Dihydrofolate reductase presents a site of mixed chemistry: nonpolar side chains lie among flexible polar loops and several positively charged residues. A binder has to cover the greasy surface without leaving the neighboring charges and hydrogen-bonding groups stripped of water and short of partners.

The target sequence is: MTFSLIVATTLNNVIGKDNQMPWHLPADLAWFRQNTTGKPVIMGRKTFESIGRPLPKRTNIVLSRQLFEHEGVIWKDSFESAVNFVRDFDEIMLIGGGELFKQYLPKADKLYLTQIQTELDGDTFFPQLNWEEWEIEFDEYRKADEQNRYDCRFLILTRK

The starting design, a 64-residue helical minibinder, is: MIELLKSLLEKLSKAKAEVYEVLDVMYEELDEEKAFEVDFYFGRKEFAIRMYLEKQLEKAKKEQ

This is the structural model for those sequences.
């Protein structure tokens, strides 16, 4: 079973500001949908609340030390119990937030990384990567357009 | 202030439910990819409003 993170960051590693993504990039959302559909997604409570309802066509797991009840969501009180619950899947996706990314990046086998080609002000950051630990499996550059204000570099990284 | 904030949160919840009804039809009858995009960005914006209002309500209750 592959444990993966999926994240979009600015060049200065911003992933959020005031519990929001400080960008509007439909191309990144299409990438997110393409790479998570049909796979279990694991997230913190605040990330789920910001999404508003379970993501369709995938198992939604919310990690929280406190009981969390919501229709269409599976609550687990630990990462280990979440992984065990979905152990029969080939790949599981951690989708946020920042504290979970920081805590679980060292255990990740694979990283779906969108590098947004700008610097933005923010209050939540993705950890600095040690690029020597990662092999680039996929690397696509997408130019900005009328609907996507910034260029994006879509990467899939596998731990060496 | 407490009753005003509760009223605003209730109004937000009703608006959210109506938007979800629209999105559900978009998923079923229109472009599913566009529906997912709108659903996701709507959730982020609704959450920002809700967090602000809930923070103000908590503050108002402590001052009572």
């Amino acid at each position: 079973m592959t444990f993966s993170l999926i994240v979009a960051t600015t060049l200065n590693n911003v992933i959020g500001k005031d519990n929001q993504m400080p960008w509007h990039l439909p191309a990144d959302l299409a990438w997110f949908r393409q790479n998570t559909t049909g796979k279990p997604v694991i997230m913190g409570r605040k990330t789920f609340e910001s999404i508003g309802r379970p993501l369709p066509k995938r198992t939604n797991i919310v990690l929280s030390r406190q009981l969390f009840e919501h229709e269409g969501v599976i609550w687990k009180d630990s990462f280990e119990s979440a992984v065990n619950f979905v152990r029969d899947f080939d790949e599981i996706m951690l989708i946020g937030g920042g504290e979970l990314f920081k805590q679980y990046l060292p255990k990740a086998d694979k990283l779906y990384l969108t590098q947004i080609q700008t610097e933005l002000d923010g209050d939540t950051f993705f950890p600095q990567l040690n690029w020597e630990e990662w092999e680039i499996e996929f690397d696509e550059y997408r130019k900005a357009d009328e609907q996507n204000r910034y260029d994006c570099r879509f990467l899939i990284l596998t731990r060496k | 202030m407490i009753e005003l904030l509760k009223s605003l949160l209730e109004k937000l919840s009703k608006a959210k439910a109506e938007v979800y009804e629209v999105l559900d039809v978009m998923y079923e009858e229109l472009d599913e990819e566009k529906a997912f995009e709108v659903d996701f960005y709507f959730g982020r914006k609704e959450f920002a409003i809700r967090m602000y209002l809930e923070k103000q309500l908590e503050k108002a209750k402590k001052e009572q």

Every structure and effect described here comes from a model that predicts structures, and none comes from a binding experiment. Each candidate is compared with its parent, the best design up to that point, and all substitutions are in the binder.

Q: Tyr20, in the binder's first helix, lies against target Arg53 and hydrogen-bonds to the backbone of target Gly52. Phe40, in the second helix, touches target Met21 and Leu29. What does p.Tyr20His/p.Phe40Met do?

A: Predicted affinity rises sharply, and this candidate becomes the parent. His20 keeps the Arg53 contact, while binder Lys16 takes over the bond to Gly52. Met40 reaches target Leu29, Ile51 and Leu55. A flexible chain may fit this nonpolar patch better, but neither substitution can be credited alone.

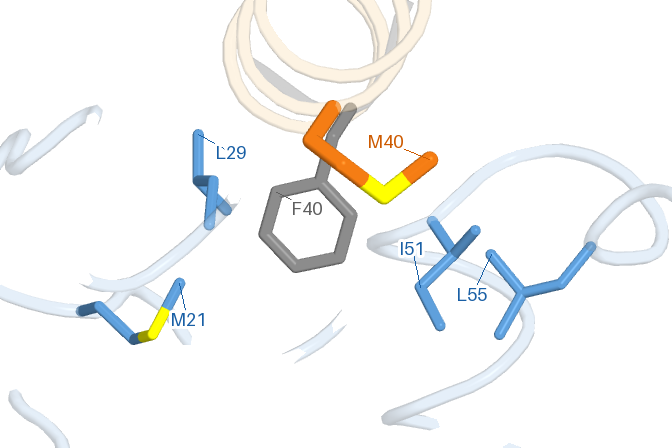
Close-up of p.Phe40Met, with the old side chain gray, the new one orange, and target Met21, Leu29, Ile51 and Leu55 blue. Dashes in these pictures mark polar contacts in a single prediction; the description keeps to bonds found in a majority of the models.

Q: Arg44, in the binder's second helix, touches target Met21 and hydrogen-bonds to target His24 and, through its backbone, Gln20. How does p.Arg44Phe fare?

A: It is predicted to bind more tightly and is carried forward. Phe44 rests on target Met21 and Ser50, with a backbone-to-backbone hydrogen bond to Ser50. A nonpolar ring probably suits the methionine better than a charged group does.

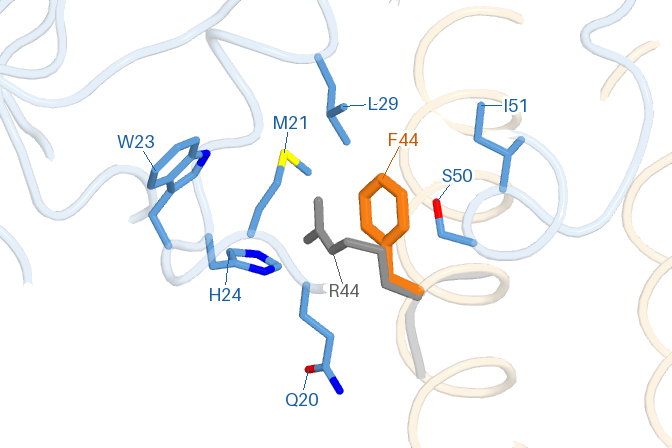
The p.Arg44Phe substitution among target residues including Gln20, Met21, His24 and Ser50.

Q: Binder Leu23, in the first helix, only grazes target Arg53. What follows from p.Leu23Ile?

A: Predicted binding is stronger, so Ile23 joins the parent. It too only grazes Arg53, although binder Phe44 now also meets target Ile51. A subtle shift in packing is possible, but the contacts at position 23 do not explain the gain.

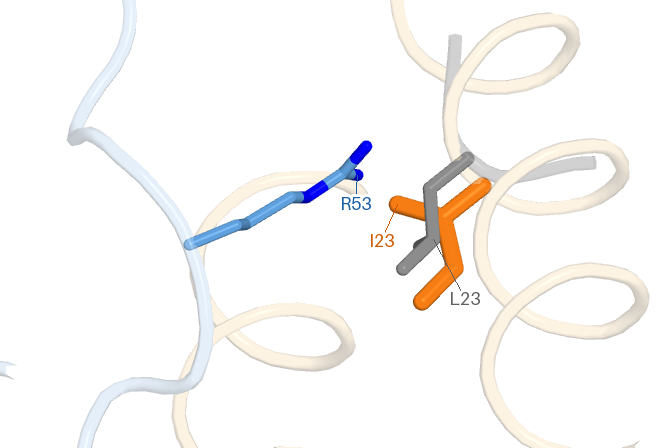
The p.Leu23Ile substitution near target Arg53.

Q: In the second helix, Phe36 contacts target Phe32, Arg33 and Leu55. Binder Tyr41 covers target His24, Pro26 and Leu29 and hydrogen-bonds to the Leu25 backbone. What is the effect of p.Phe36Tyr/p.Tyr41Arg?

A: The pair is disfavored by the calculation, and the parent stays. Tyr36 touches target Leu29 and Arg33 but leaves Phe32 and Leu55, while Arg41 keeps only His24, to which it hydrogen-bonds. Both substitutions add polarity and give up nonpolar contacts, so either could be responsible.

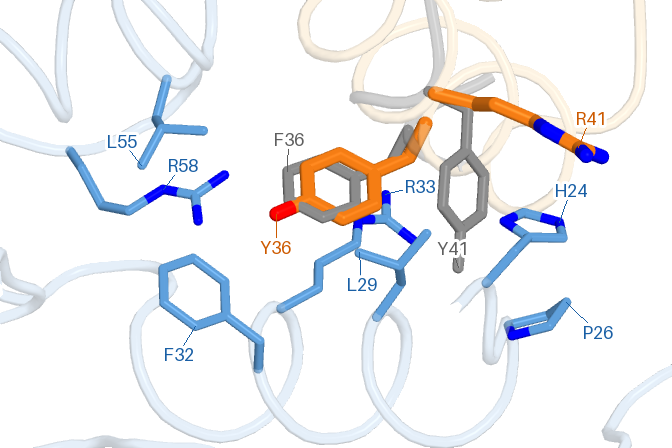
The p.Phe36Tyr/p.Tyr41Arg pair with target residues including His24, Leu29, Phe32, Arg33 and Leu55.

Q: Lys62, near the end of the binder's second helix, has no lasting contact with the target. What happens with p.Lys62Ala?

A: Predicted affinity is essentially unchanged, and the parent keeps lysine. Ala62 also finds no steady partner, as expected for a position outside the interface.

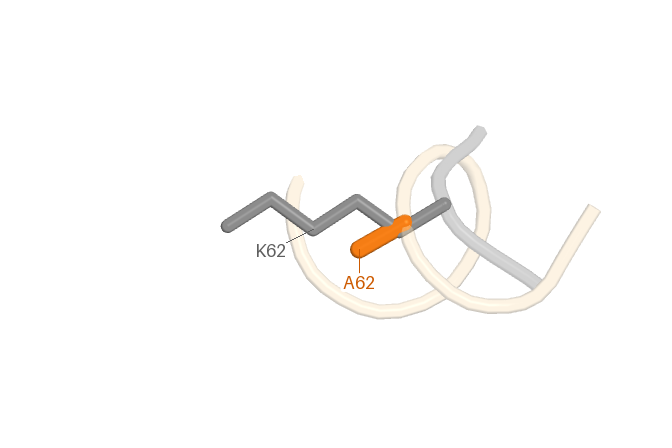
The p.Lys62Ala substitution, with no target residue near enough to draw.

Q: Binder His20 leans on target Arg53. How does p.His20Lys compare?

A: This candidate is predicted to bind much more weakly and is set aside. Lys20 scarcely reaches target Gly52 and Arg53. The likely cost is lost ring packing, compounded by a positive charge close to the arginine.

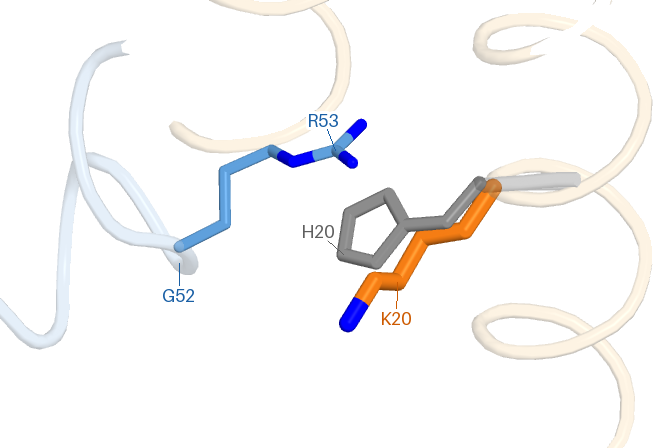
The p.His20Lys substitution beside target Gly52 and Arg53.

Q: Gly43, in the binder's second helix, lightly brushes target Ser50 and Ile51. What comes of p.Gly43Tyr?

A: Predicted affinity falls steeply, and glycine stays. The model cannot place this candidate reliably, so no new contacts can be described. Plausibly the helix runs too close to the target here to admit a large ring.

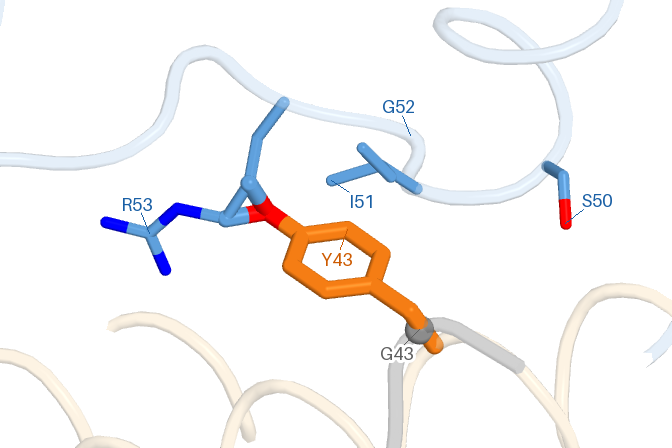
The p.Gly43Tyr substitution with target Ser50, Ile51, Gly52 and Arg53.

Q: Binder Phe36 sits against target Phe32, Arg33 and Leu55. What does p.Phe36Gln do?

A: The calculation strongly disfavors it, leaving the parent in place. Gln36 retains Arg33 and hydrogen-bonds to target Arg58 but loses Phe32 and Leu55. The salt bridge to Arg33 also passes from binder Glu32 to binder Glu33. The new hydrogen bond apparently cannot repay the lost nonpolar packing.

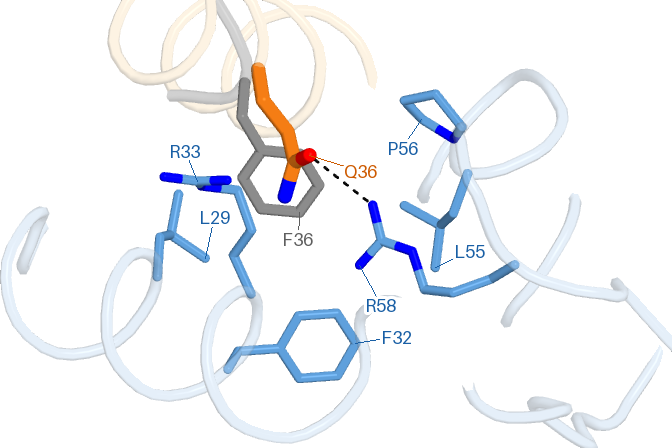
The p.Phe36Gln substitution amid target residues including Phe32, Arg33, Leu55 and Arg58.

Q: The same Phe36 ring, on target Phe32, Arg33 and Leu55, has positive charges nearby. How does p.Phe36Asp fare?

A: Predicted binding is far weaker, and phenylalanine is retained. Asp36 touches Arg33 and forms a salt bridge with target Arg58, yet it too abandons Phe32 and Leu55. Covering those residues seems to matter more than matching charge.

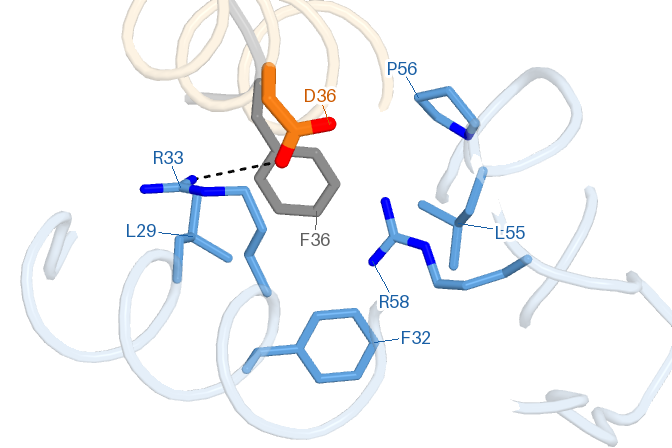
The p.Phe36Asp substitution with target residues including Phe32, Arg33, Leu55 and Arg58.

Q: Asp24, in the first helix, forms a salt bridge with target Arg53, and Met51, in the second, skims target Asn19 and Lys46. What results from p.Asp24Glu/p.Met51Tyr?

A: A large fall in predicted affinity rules the pair out. Glu24 keeps the salt bridge and Tyr51 touches and hydrogen-bonds to Asn19, while binder Phe44 loses target Ile51. The larger side chains may nudge the binder out of position, but the contacts neither explain so large a fall nor single out one substitution.

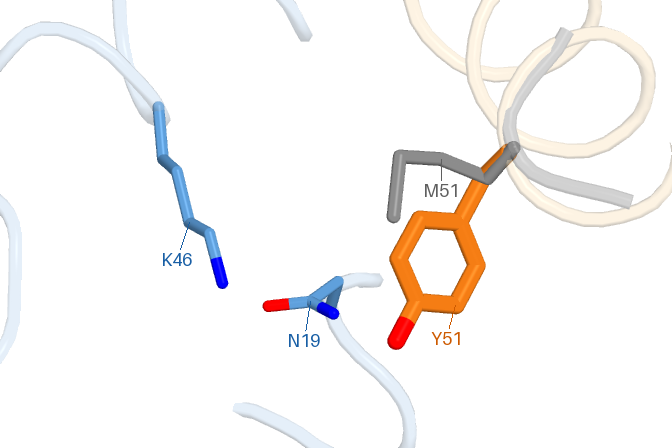
The p.Met51Tyr substitution near target Asn19 and Lys46.

Q: Binder Tyr41 contacts target His24, Pro26 and Leu29 and bonds to the Leu25 backbone. What is the effect of p.Tyr41Met?

A: Predicted binding is about the same, and the parent is unchanged. Met41 holds His24 and Leu29 without the Pro26 contact or the hydrogen bond. This suggests that nonpolar bulk can suffice here.

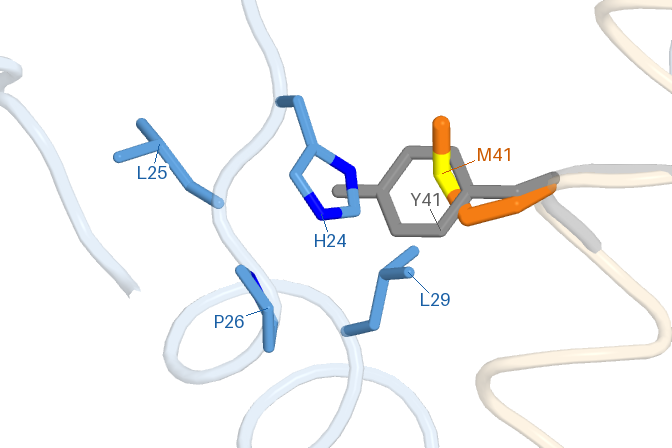
The p.Tyr41Met substitution with target His24, Leu25, Pro26 and Leu29.

Q: The ring of binder His20 rests on target Arg53. What happens with p.His20Gln?

A: Predicted affinity falls, so histidine remains. The glutamine still lies against Arg53, so the contacts alone do not explain the loss. A flexible amide may make a poorer surface for arginine than a rigid ring.

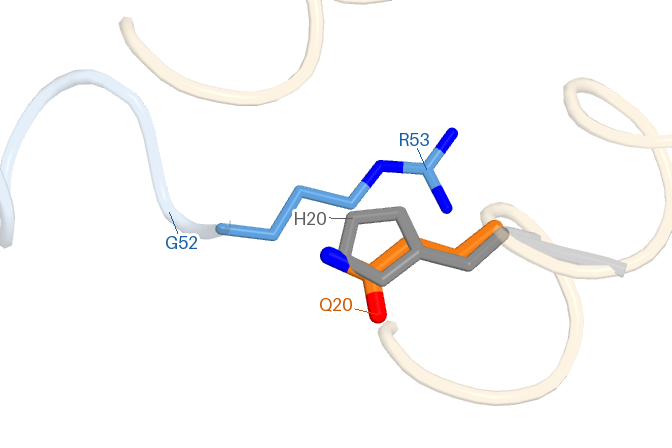
The p.His20Gln substitution next to target Gly52 and Arg53.

Q: Binder Phe44 covers target Met21, Ser50 and Ile51 and shares a backbone hydrogen bond with Ser50. How does p.Phe44Asn compare?

A: It is predicted to bind more weakly and is not kept. Asn44 preserves the backbone bond but packs only against target Gln20, and binder Tyr41 loses its hold on target Leu25, Pro26 and Leu29. A small polar group probably leaves the nonpolar surface poorly covered.

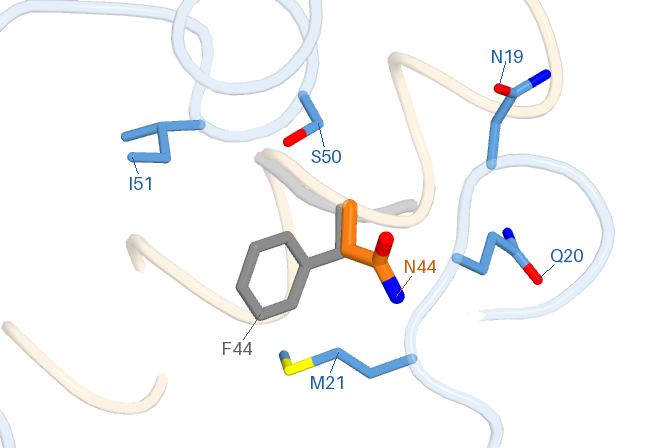
The p.Phe44Asn substitution with target Asn19, Gln20, Met21, Ser50 and Ile51.

Q: Binder His20 has the positively charged target Arg53 as its partner. What follows from p.His20Glu?

A: The candidate is disfavored by the calculation and dropped. Glu20 lies against Arg53 but forms no salt bridge. Alongside the lysine and glutamine results, this suggests that the ring is what counts, and that opposite charge does not replace it.

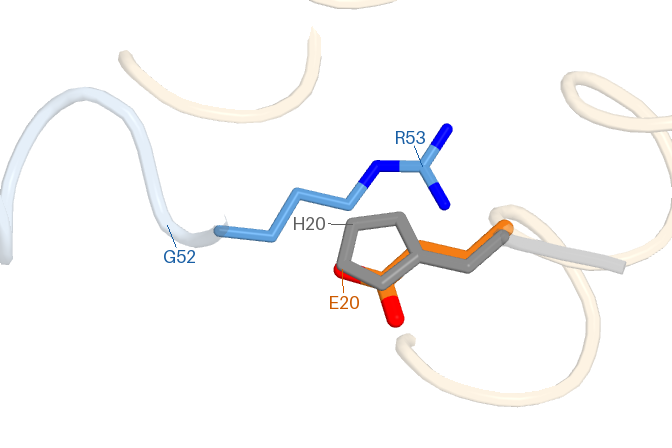
The p.His20Glu substitution alongside target Gly52 and Arg53.

Q: Glu33, in the binder's second helix, makes only glancing contact with target Ala30 and Arg33, while Phe44 lies on target Met21, Ser50 and Ile51. What does p.Glu33Lys/p.Phe44His do?

A: Predicted binding is weaker, and neither substitution is adopted. Lys33 remains peripheral. His44 keeps Ser50 and the backbone bond but loses Met21 and Ile51, and binder Tyr41 again sheds contacts. The more polar ring is a plausible cause, although the charge reversal near Arg33 may contribute.

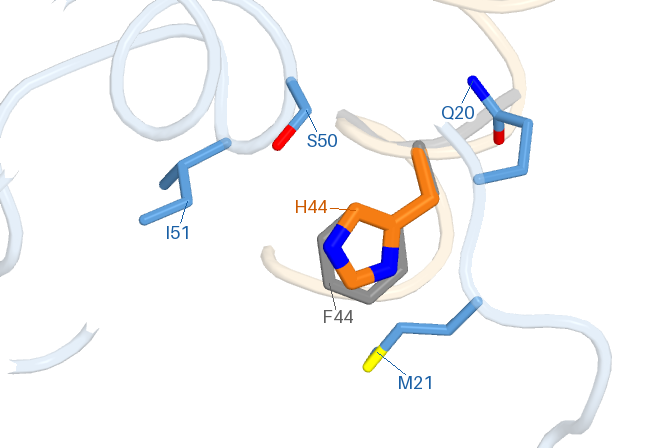
The p.Phe44His substitution with target Gln20, Met21, Ser50 and Ile51.

Q: With binder His20 on target Arg53 and binder Phe44 on target Met21, Ser50 and Ile51, how does p.His20Tyr/p.Phe44Ala fare?

A: Predicted affinity falls, and the parent stands. Tyr20 touches Arg53 and bonds to the backbone of target Gly52, whereas Ala44 offers only a backbone hydrogen bond to target Gln20. Lost packing at position 44 would fit the other results there, but the two effects cannot be separated.

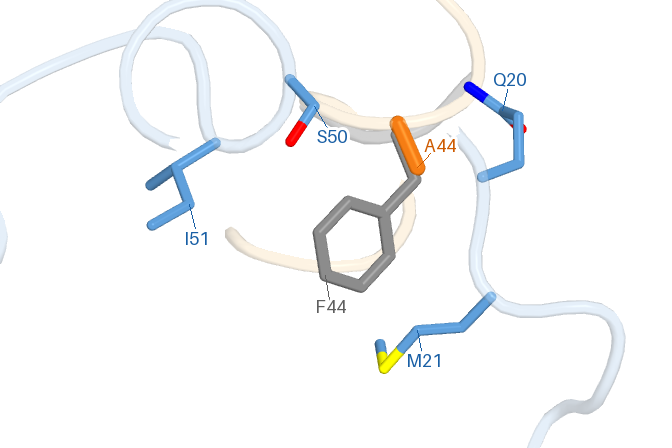
The p.Phe44Ala substitution near target Gln20, Met21, Ser50 and Ile51.

The best design overall carries p.Tyr20His/p.Leu23Ile/p.Phe40Met/p.Arg44Phe and is predicted to bind far more tightly than the start, with a confidently modelled interface. Its sequence is: MIELLKSLLEKLSKAKAEVHEVIDVMYEELDEEKAFEVDMYFGFKEFAIRMYLEKQLEKAKKEQ

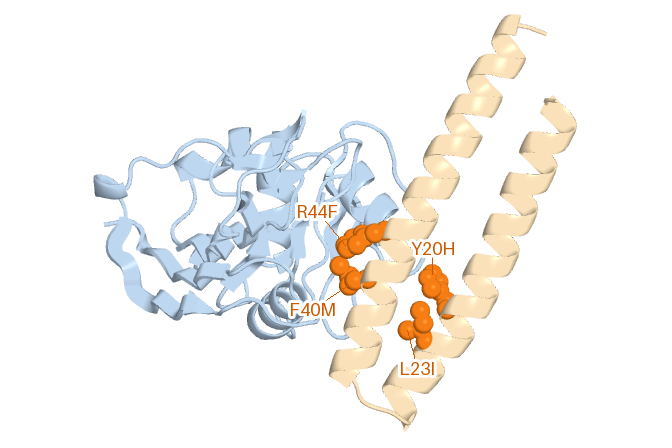
The whole final complex, with the target pale blue, the binder pale orange, and side chains that differ from the start as orange spheres.

For this target, the predictions favor a nonpolar face on the binder's second helix: Phe36 against target Phe32 and Leu55, Phe44 against target Met21 and Ile51, and tyrosine or methionine at position 41. Binder Met40 belongs to this face, though it is never tested alone, and binder Phe47 extends it to target Asn19, Glu49 and Ser50. In the first helix, the predictions favor histidine at position 20 against target Arg53, and isoleucine over leucine at position 23. Acidic residues complete the modelled interface, with binder Asp24 and Asp39 pairing with target Arg53, and binder Glu32 with target Arg33 and Lys57.

The predictions disfavor polar or charged replacements at binder positions 36 and 44, even ones that add a hydrogen bond or salt bridge. They also disfavor a bulky ring in place of binder Gly43, and flexible polar chains, especially lysine, at position 20.